Mutations in a helical minibinder modelled against restriction endonuclease subunit S

The starting design was a 63-residue minibinder that laid two helices along a helical stretch of restriction endonuclease subunit S from Turicibacter, possibly one domain of that protein. A structure prediction model produced all structures and binding outcomes described here; none was measured.

Target: MKLSDLCRVKSGFQGRSSEGKTYKQIKLKDVTKEGIILFDQLTEFESQNVNERFFLKKNDIIFKAKCAENSAALIEEDLADTVATSHFLVLTVNNVNQVDPAYLAMYLNSDFAQSYFKINAQGVTVPMIRLSTLEELDVKLPTIEKQREVAKAYQLLKDERAVMEQLIQNREKQFKAYLQNLLG

Starting design: SFGDILRALIKQKKAASSSDNAQKQKALDEFDRELLKMLRKIRKETRKKYFGDDADDDFDDFI

Here is the predicted structure of the unmutated complex.
């Protein structure tokens, strides 16, 4: 099925800072290639009038479109006054009982989808995936139960990676503490 | 979820800051043990999802 049959796709927020309410924005650097959003580093901006349609909600998917690296991240909970920049496309699944949002985010990060984006990227200096190009992506949809099973397995692999990164960092800190005690 | 547990563990570690090196070493050792425990749980669940329970028996024979 084509992506356009399964979800609505829109551009992220484009606007200038002005005095007003404080909002948060997700920039390209705030999303890893594995689709992890680095919430602790989000920048704030002020604006008088951000249309609420740009606010990210649970089950939205943000896709790095104006980027050489075209990864996707799932929004796992409603985010207060938070937008994705216009470098992203924002996907909202039409029927979560037909398409699991976590499955779709994983699928966008799969080798199959990534090969499609590589072939269809536009531009020489800064490659980009147009909204129409994303909408024409072929999406393989197993049963909703299978989608949820695969999405859970993918999340476990991401959790494993995150724990391993912390183990590496902590081991380095243990060694530094050992040296401090020894050389002190 | 494991992600939530990991985030809570990291936050707890940051909140328990100490200037004493012995207390820092103890906290780092505790964090290491909790991370290894979590890793074993994740890998056990991953084997169940991909390989099934019978695959676990085969791996135990090699360890």

The binder's second helix made most of the contacts. Its L35, L39 and I42 covered a largely nonpolar strip including target L156, V163, M164 and L167, while F2 and L6 of the first helix lay alongside. Below, residues numbered up to 63 belong to the binder and higher numbers to the target.

Trial 1 introduced L28W+L35T+L36T+E45D. L28 had rested against K173 and Q174, L35 against V163, Q166 and L167, L36 against L167, and E45 against L156. The calculation strongly disfavored the variant. No reliable pose emerged, perhaps because the small, polar threonines covered L167 poorly.

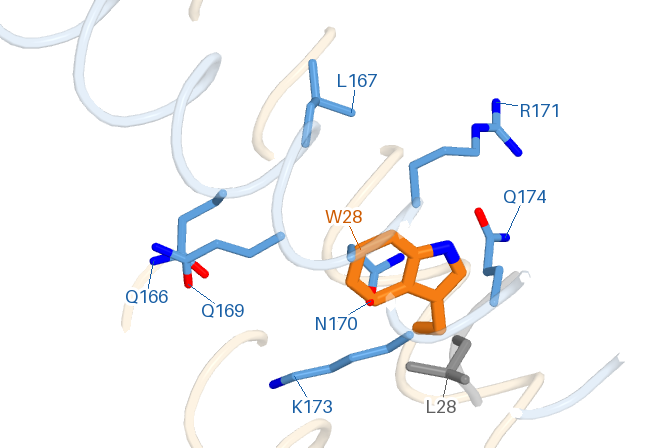
L28W is overlaid on the earlier pose near N170, K173 and Q174, with the old side chain gray, the new one orange and target residues blue. Dashes in these pictures mark polar contacts in a single prediction; the text goes by what most predictions agree on, which may be fewer bonds.

Trial 2 applied Q25A+D29S+F31W+E45D. Q25 had hydrogen-bonded to the A177 backbone and D29 to Q174, while F31 met N170 and E45 met L156. This set was heavily disfavored. Its placement was uncertain, leaving lost hydrogen bonds and tryptophan's bulk as possible causes.

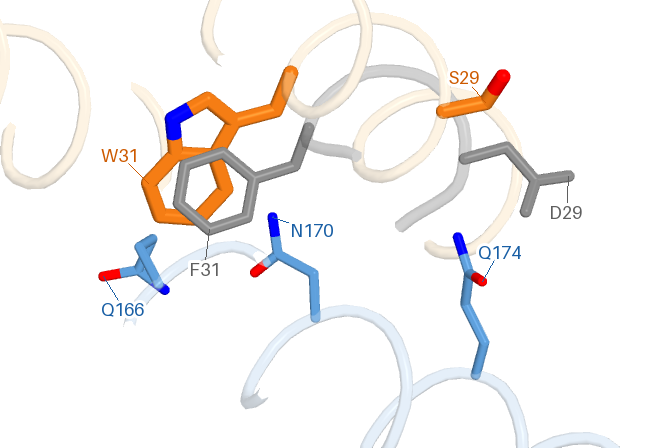
F31W and D29S are shown with Q166, N170 and Q174.

Trial 3 paired K13E+I63F. K13 had sat near the likewise positive K173, and I63 had no stable target contact. The calculation favored the pair, and both mutations were carried forward. E13 only grazed K173, F63 stayed clear of the target, and K49 gained contact with K152. Relief of charge repulsion was a plausible reason, although K13E was not tested alone.

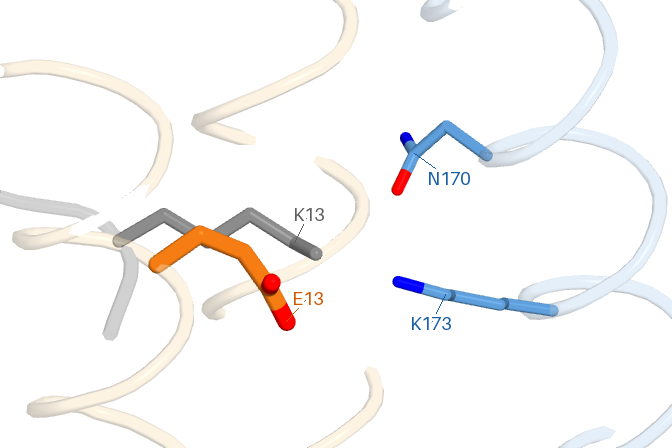
K13E is shown with N170 and K173.

Trial 4 added L6F+Q25L+M38L+K49V to that design. L6 had contacted A162 and Q166, Q25 had bonded to the A177 backbone, M38 had touched V163, and K49 had lain against E149 and K152. The variant was favored and became the best design so far. F6 reached V163 as well, L25 spread across Q174, A177 and Y178, and L38 and V49 retained V163 and K152, respectively. Backbone hydrogen bonds formed from N21 and A22 to N181, although D29 lost its bond to Q174. Broader nonpolar packing and removal of another lysine near a target lysine may both have helped.

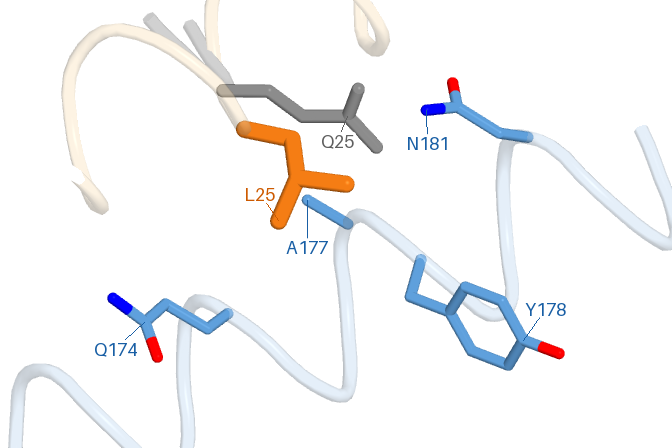
Q25L is shown with Q174, A177, Y178 and N181.

In trial 5, F2Q+F31L+L35A+L38G replaced residues that packed against L156 and D159 (F2), Q166 and N170 (F31), and the patch around V163 (L35, L38). The result was strongly disfavored. Q2 kept only D159, L31 and A35 made marginal contact, and G38 made no lasting contact. A new salt bridge between E13 and K173 apparently could not offset the lost packing.

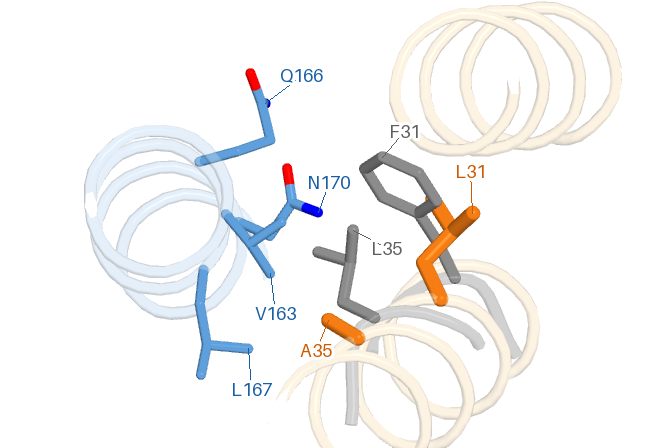
L35A and F31L are shown with V163, Q166, L167 and N170.

Trial 6 tested A22R+L35M+I42R+E45V. A22 had bonded through its backbone to N181, L35 had covered V163 and L167, and I42 and E45 had shared L156. The calculation disfavored this combination by a wide margin. It gave no dependable pose; despite the nearby D159 and E160, arginine may have suited L156 poorly.

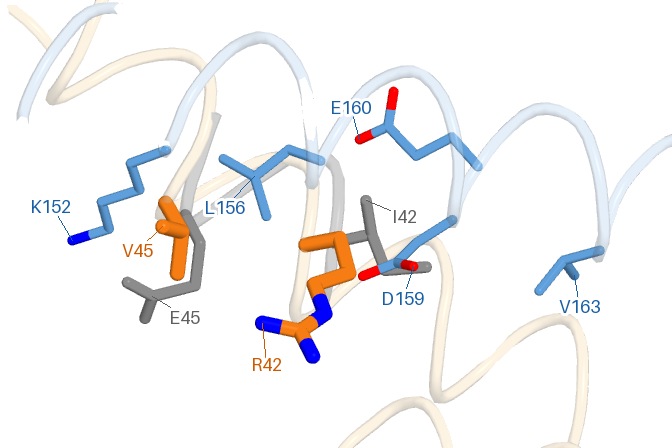
I42R and E45V are shown with K152, L156, D159 and E160.

Trial 7 comprised N21K+L28D+L35H+V49L. N21 had engaged Q180 and N181, L28 had leaned on K173 and Q174, L35 had occupied the V163 patch, and V49 had touched K152. The variant was markedly disfavored. D28 formed a salt bridge with K173, H35 kept leucine's partners and L49 extended to A153 and L156. However, K21 disengaged, A22 lost N181, and L25 lost A177 and Y178, suggesting that this end of the helix had loosened.

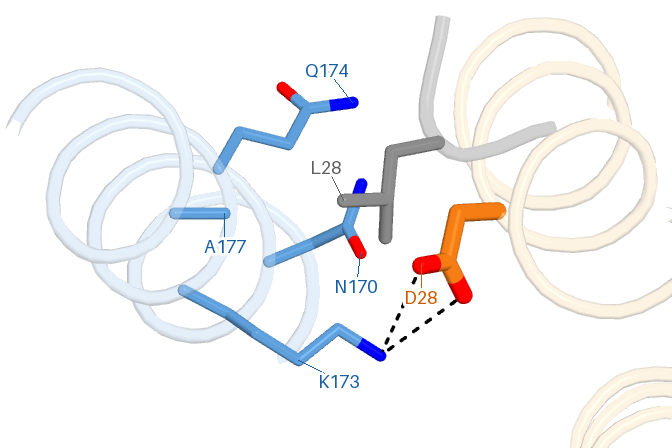
L28D is shown with N170, K173, Q174 and A177.

Trial 8 made I10V+D29H+F31Y+I42W. I10 and D29 had only brushed Q166 and Q174, respectively, whereas F31 packed on Q166 and N170, and I42 on L156, D159 and E160. The calculation weighed heavily against the set. Y31 hydrogen-bonded to Q166 and W42 reached V163, but F2 lost L156 and L25 lost A177. The large indole may have displaced its neighbors.

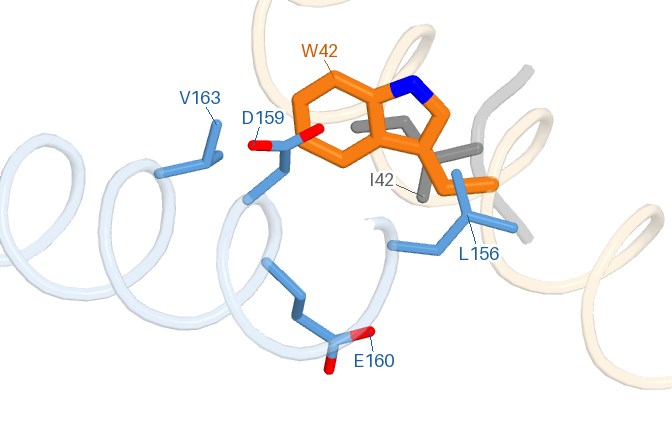
I42W is shown with L156, D159, E160 and V163.

Trial 9 combined I10V+S17D, changing a residue at the edge of Q166 and a loop serine without a stable target contact. The calculation was essentially indifferent, and neither mutation was kept. V10 packed against Q166 and D17 stayed free. This suggested that I10V had not been the main liability in trial 8.

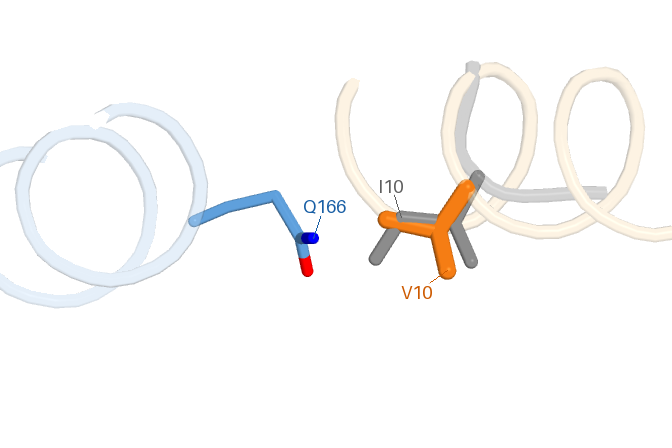
I10V is shown with Q166.

Trial 10 introduced L28F+D32H. L28 had contacted N170, K173 and Q174, and D32 had formed a salt bridge with R171. The pair was neither clearly favored nor disfavored and was not adopted. F28 added A177, while H32 packed on L167 and R171 and hydrogen-bonded to N170 and R171. These gains may have balanced the loss of the salt bridge and of backbone bonds to Q174 and N181.

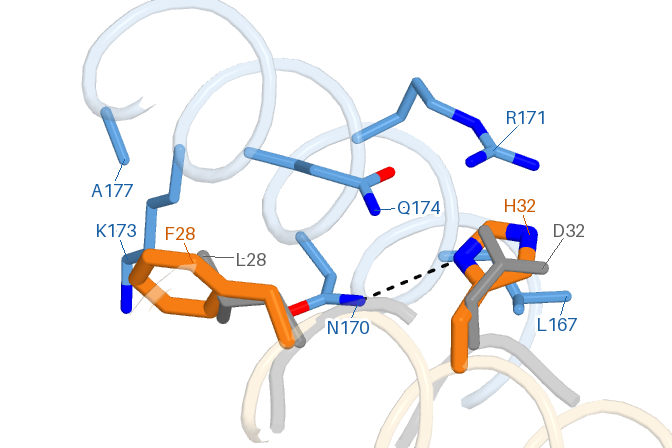
L28F and D32H are shown with L167, N170, R171, K173, Q174 and A177.

In trial 11, F6W+D32S+L39Q+E45Q altered the partners of A162, V163 and Q166 (F6), R171 (D32), E160, V163 and M164 (L39), and L156 (E45). The variant was strongly disfavored, and the binder took a different pose. W6 retained only V163, S32 disengaged, and Q39 and Q45 hydrogen-bonded to E160 and the E149 backbone, respectively. These polar contacts probably substituted poorly for the original packing.

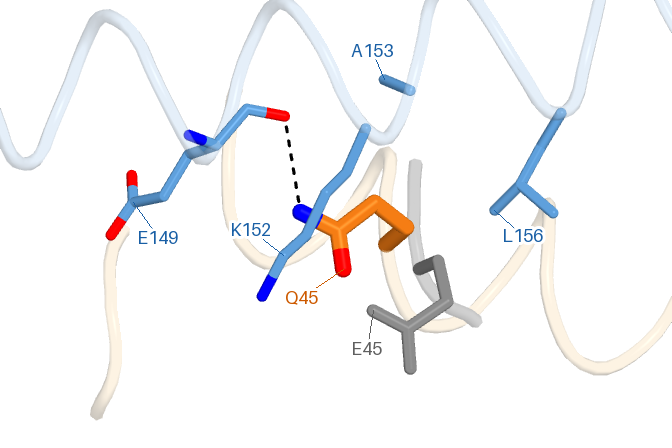
E45Q is shown with E149, K152, A153 and L156, with the old binder overlaid on the new pose.

Trial 12 applied F2Y+F6Y+L35R+I42V. The phenylalanines had held the first helix against the stretch from L156 to Q166, with L35 on V163 and L167 and I42 on L156, D159 and E160. The calculation sharply disfavored the changes. Neither tyrosine kept a stable contact, and V42 lost D159. R35 retained leucine's partners, but placing a charge against that nonpolar patch was probably costly.

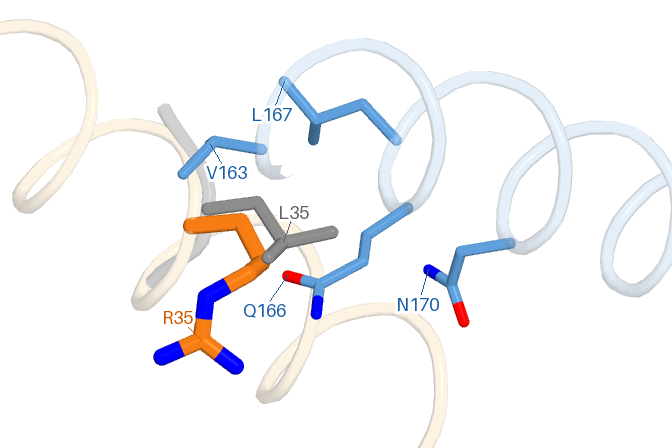
L35R is shown with V163, Q166, L167 and N170.

Trial 13 tested F2L+L28M+D29Y+L39M. F2 had covered L156 and D159, L28 had met K173 and Q174, D29 had grazed Q174, and L39 had spanned E160, V163 and M164. The set was disfavored, though less severely than in trial 12. L2 and Y29 scarcely reached the target, M28 added A177, and M39 exchanged V163 for L167. Thinner packing at position 2 and loss of the D32 salt bridge may have contributed.

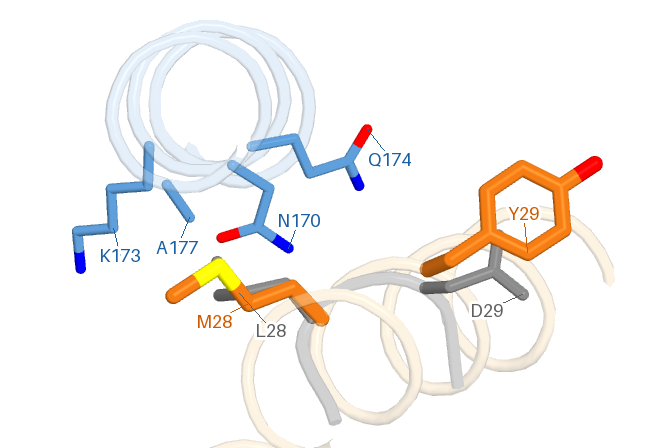
L28M and D29Y are shown with N170, K173, Q174 and A177.

Trial 14 comprised D32E+L35H+L39K+V49L. D32 had paired with R171, L35 and L39 had flanked V163, and V49 had touched K152. This variant was heavily disfavored and could not be placed with confidence. Polar side chains at both 35 and 39 likely matched the nonpolar strip poorly.

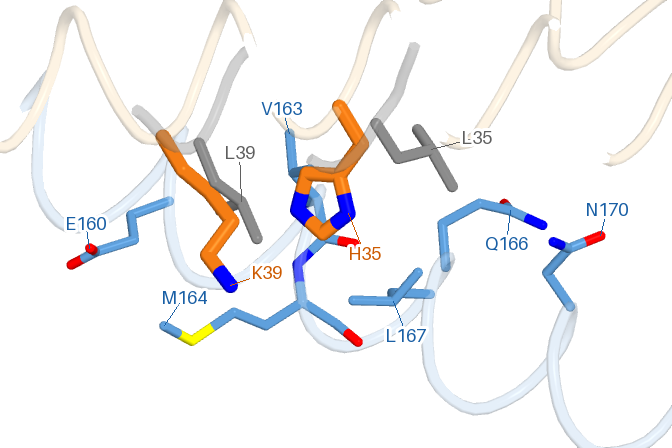
L35H and L39K are overlaid on the earlier pose near E160, V163, M164 and L167.

Trial 15 introduced F2Y+F6S+F31H+E45P. F2 and E45 had contacted L156, F6 had covered A162, V163 and Q166, and F31 had met Q166 and N170. The calculation strongly disfavored it, yielding no trustworthy pose. Serine removed a large nonpolar surface, and proline may have distorted the second helix.

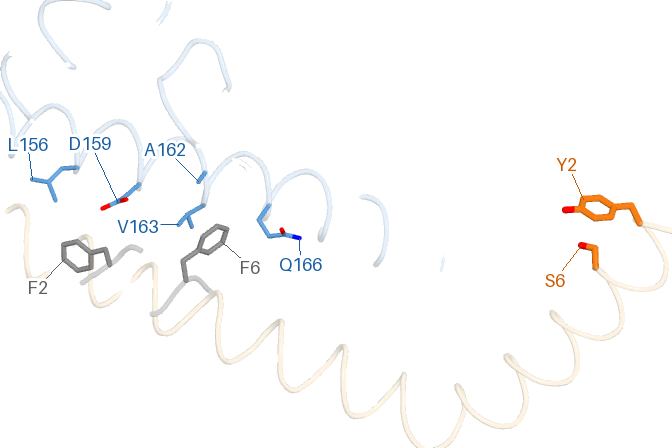
F6S and F2Y are overlaid on the earlier pose near L156, D159, A162, V163 and Q166.

The best design overall came from trial 4 and carried L6F+K13E+Q25L+M38L+K49V+I63F. The calculation favored it greatly over the start and predicted its interface confidently.

Final design: SFGDIFRALIKQEKAASSSDNAQKLKALDEFDRELLKLLRKIRKETRKVYFGDDADDDFDDFF

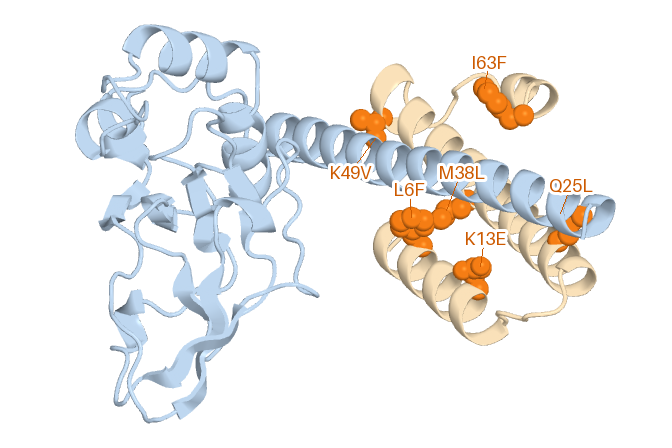
The final complex is shown with the target pale blue, the binder pale orange and side chains that differ from the start as orange spheres.

Because mutations came in groups, preferences at single positions remained inferences. The predictions favored nonpolar coverage of target L156, V163, M164 and L167, with phenylalanine at binder positions 2 and 6, leucine at 35, 38 and 39, and isoleucine at 42. Farther along, they favored F31 against Q166 and N170, L25 against A177 and Y178, and L28 against K173 and Q174, with D32 facing R171 and the backbone of N21 and A22 meeting N181. F28 with H32 was tolerated, as was V10 with D17. The favored designs also shed lysines near target K173 and, later, K152. The substitutions to avoid were polar, charged or much smaller side chains on the central strip, and probably tryptophan there as well; new hydrogen bonds or salt bridges did not rescue the predicted binding of such variants. Every variant that replaced E45, beside L156, was also disfavored, so the predictions supported keeping it.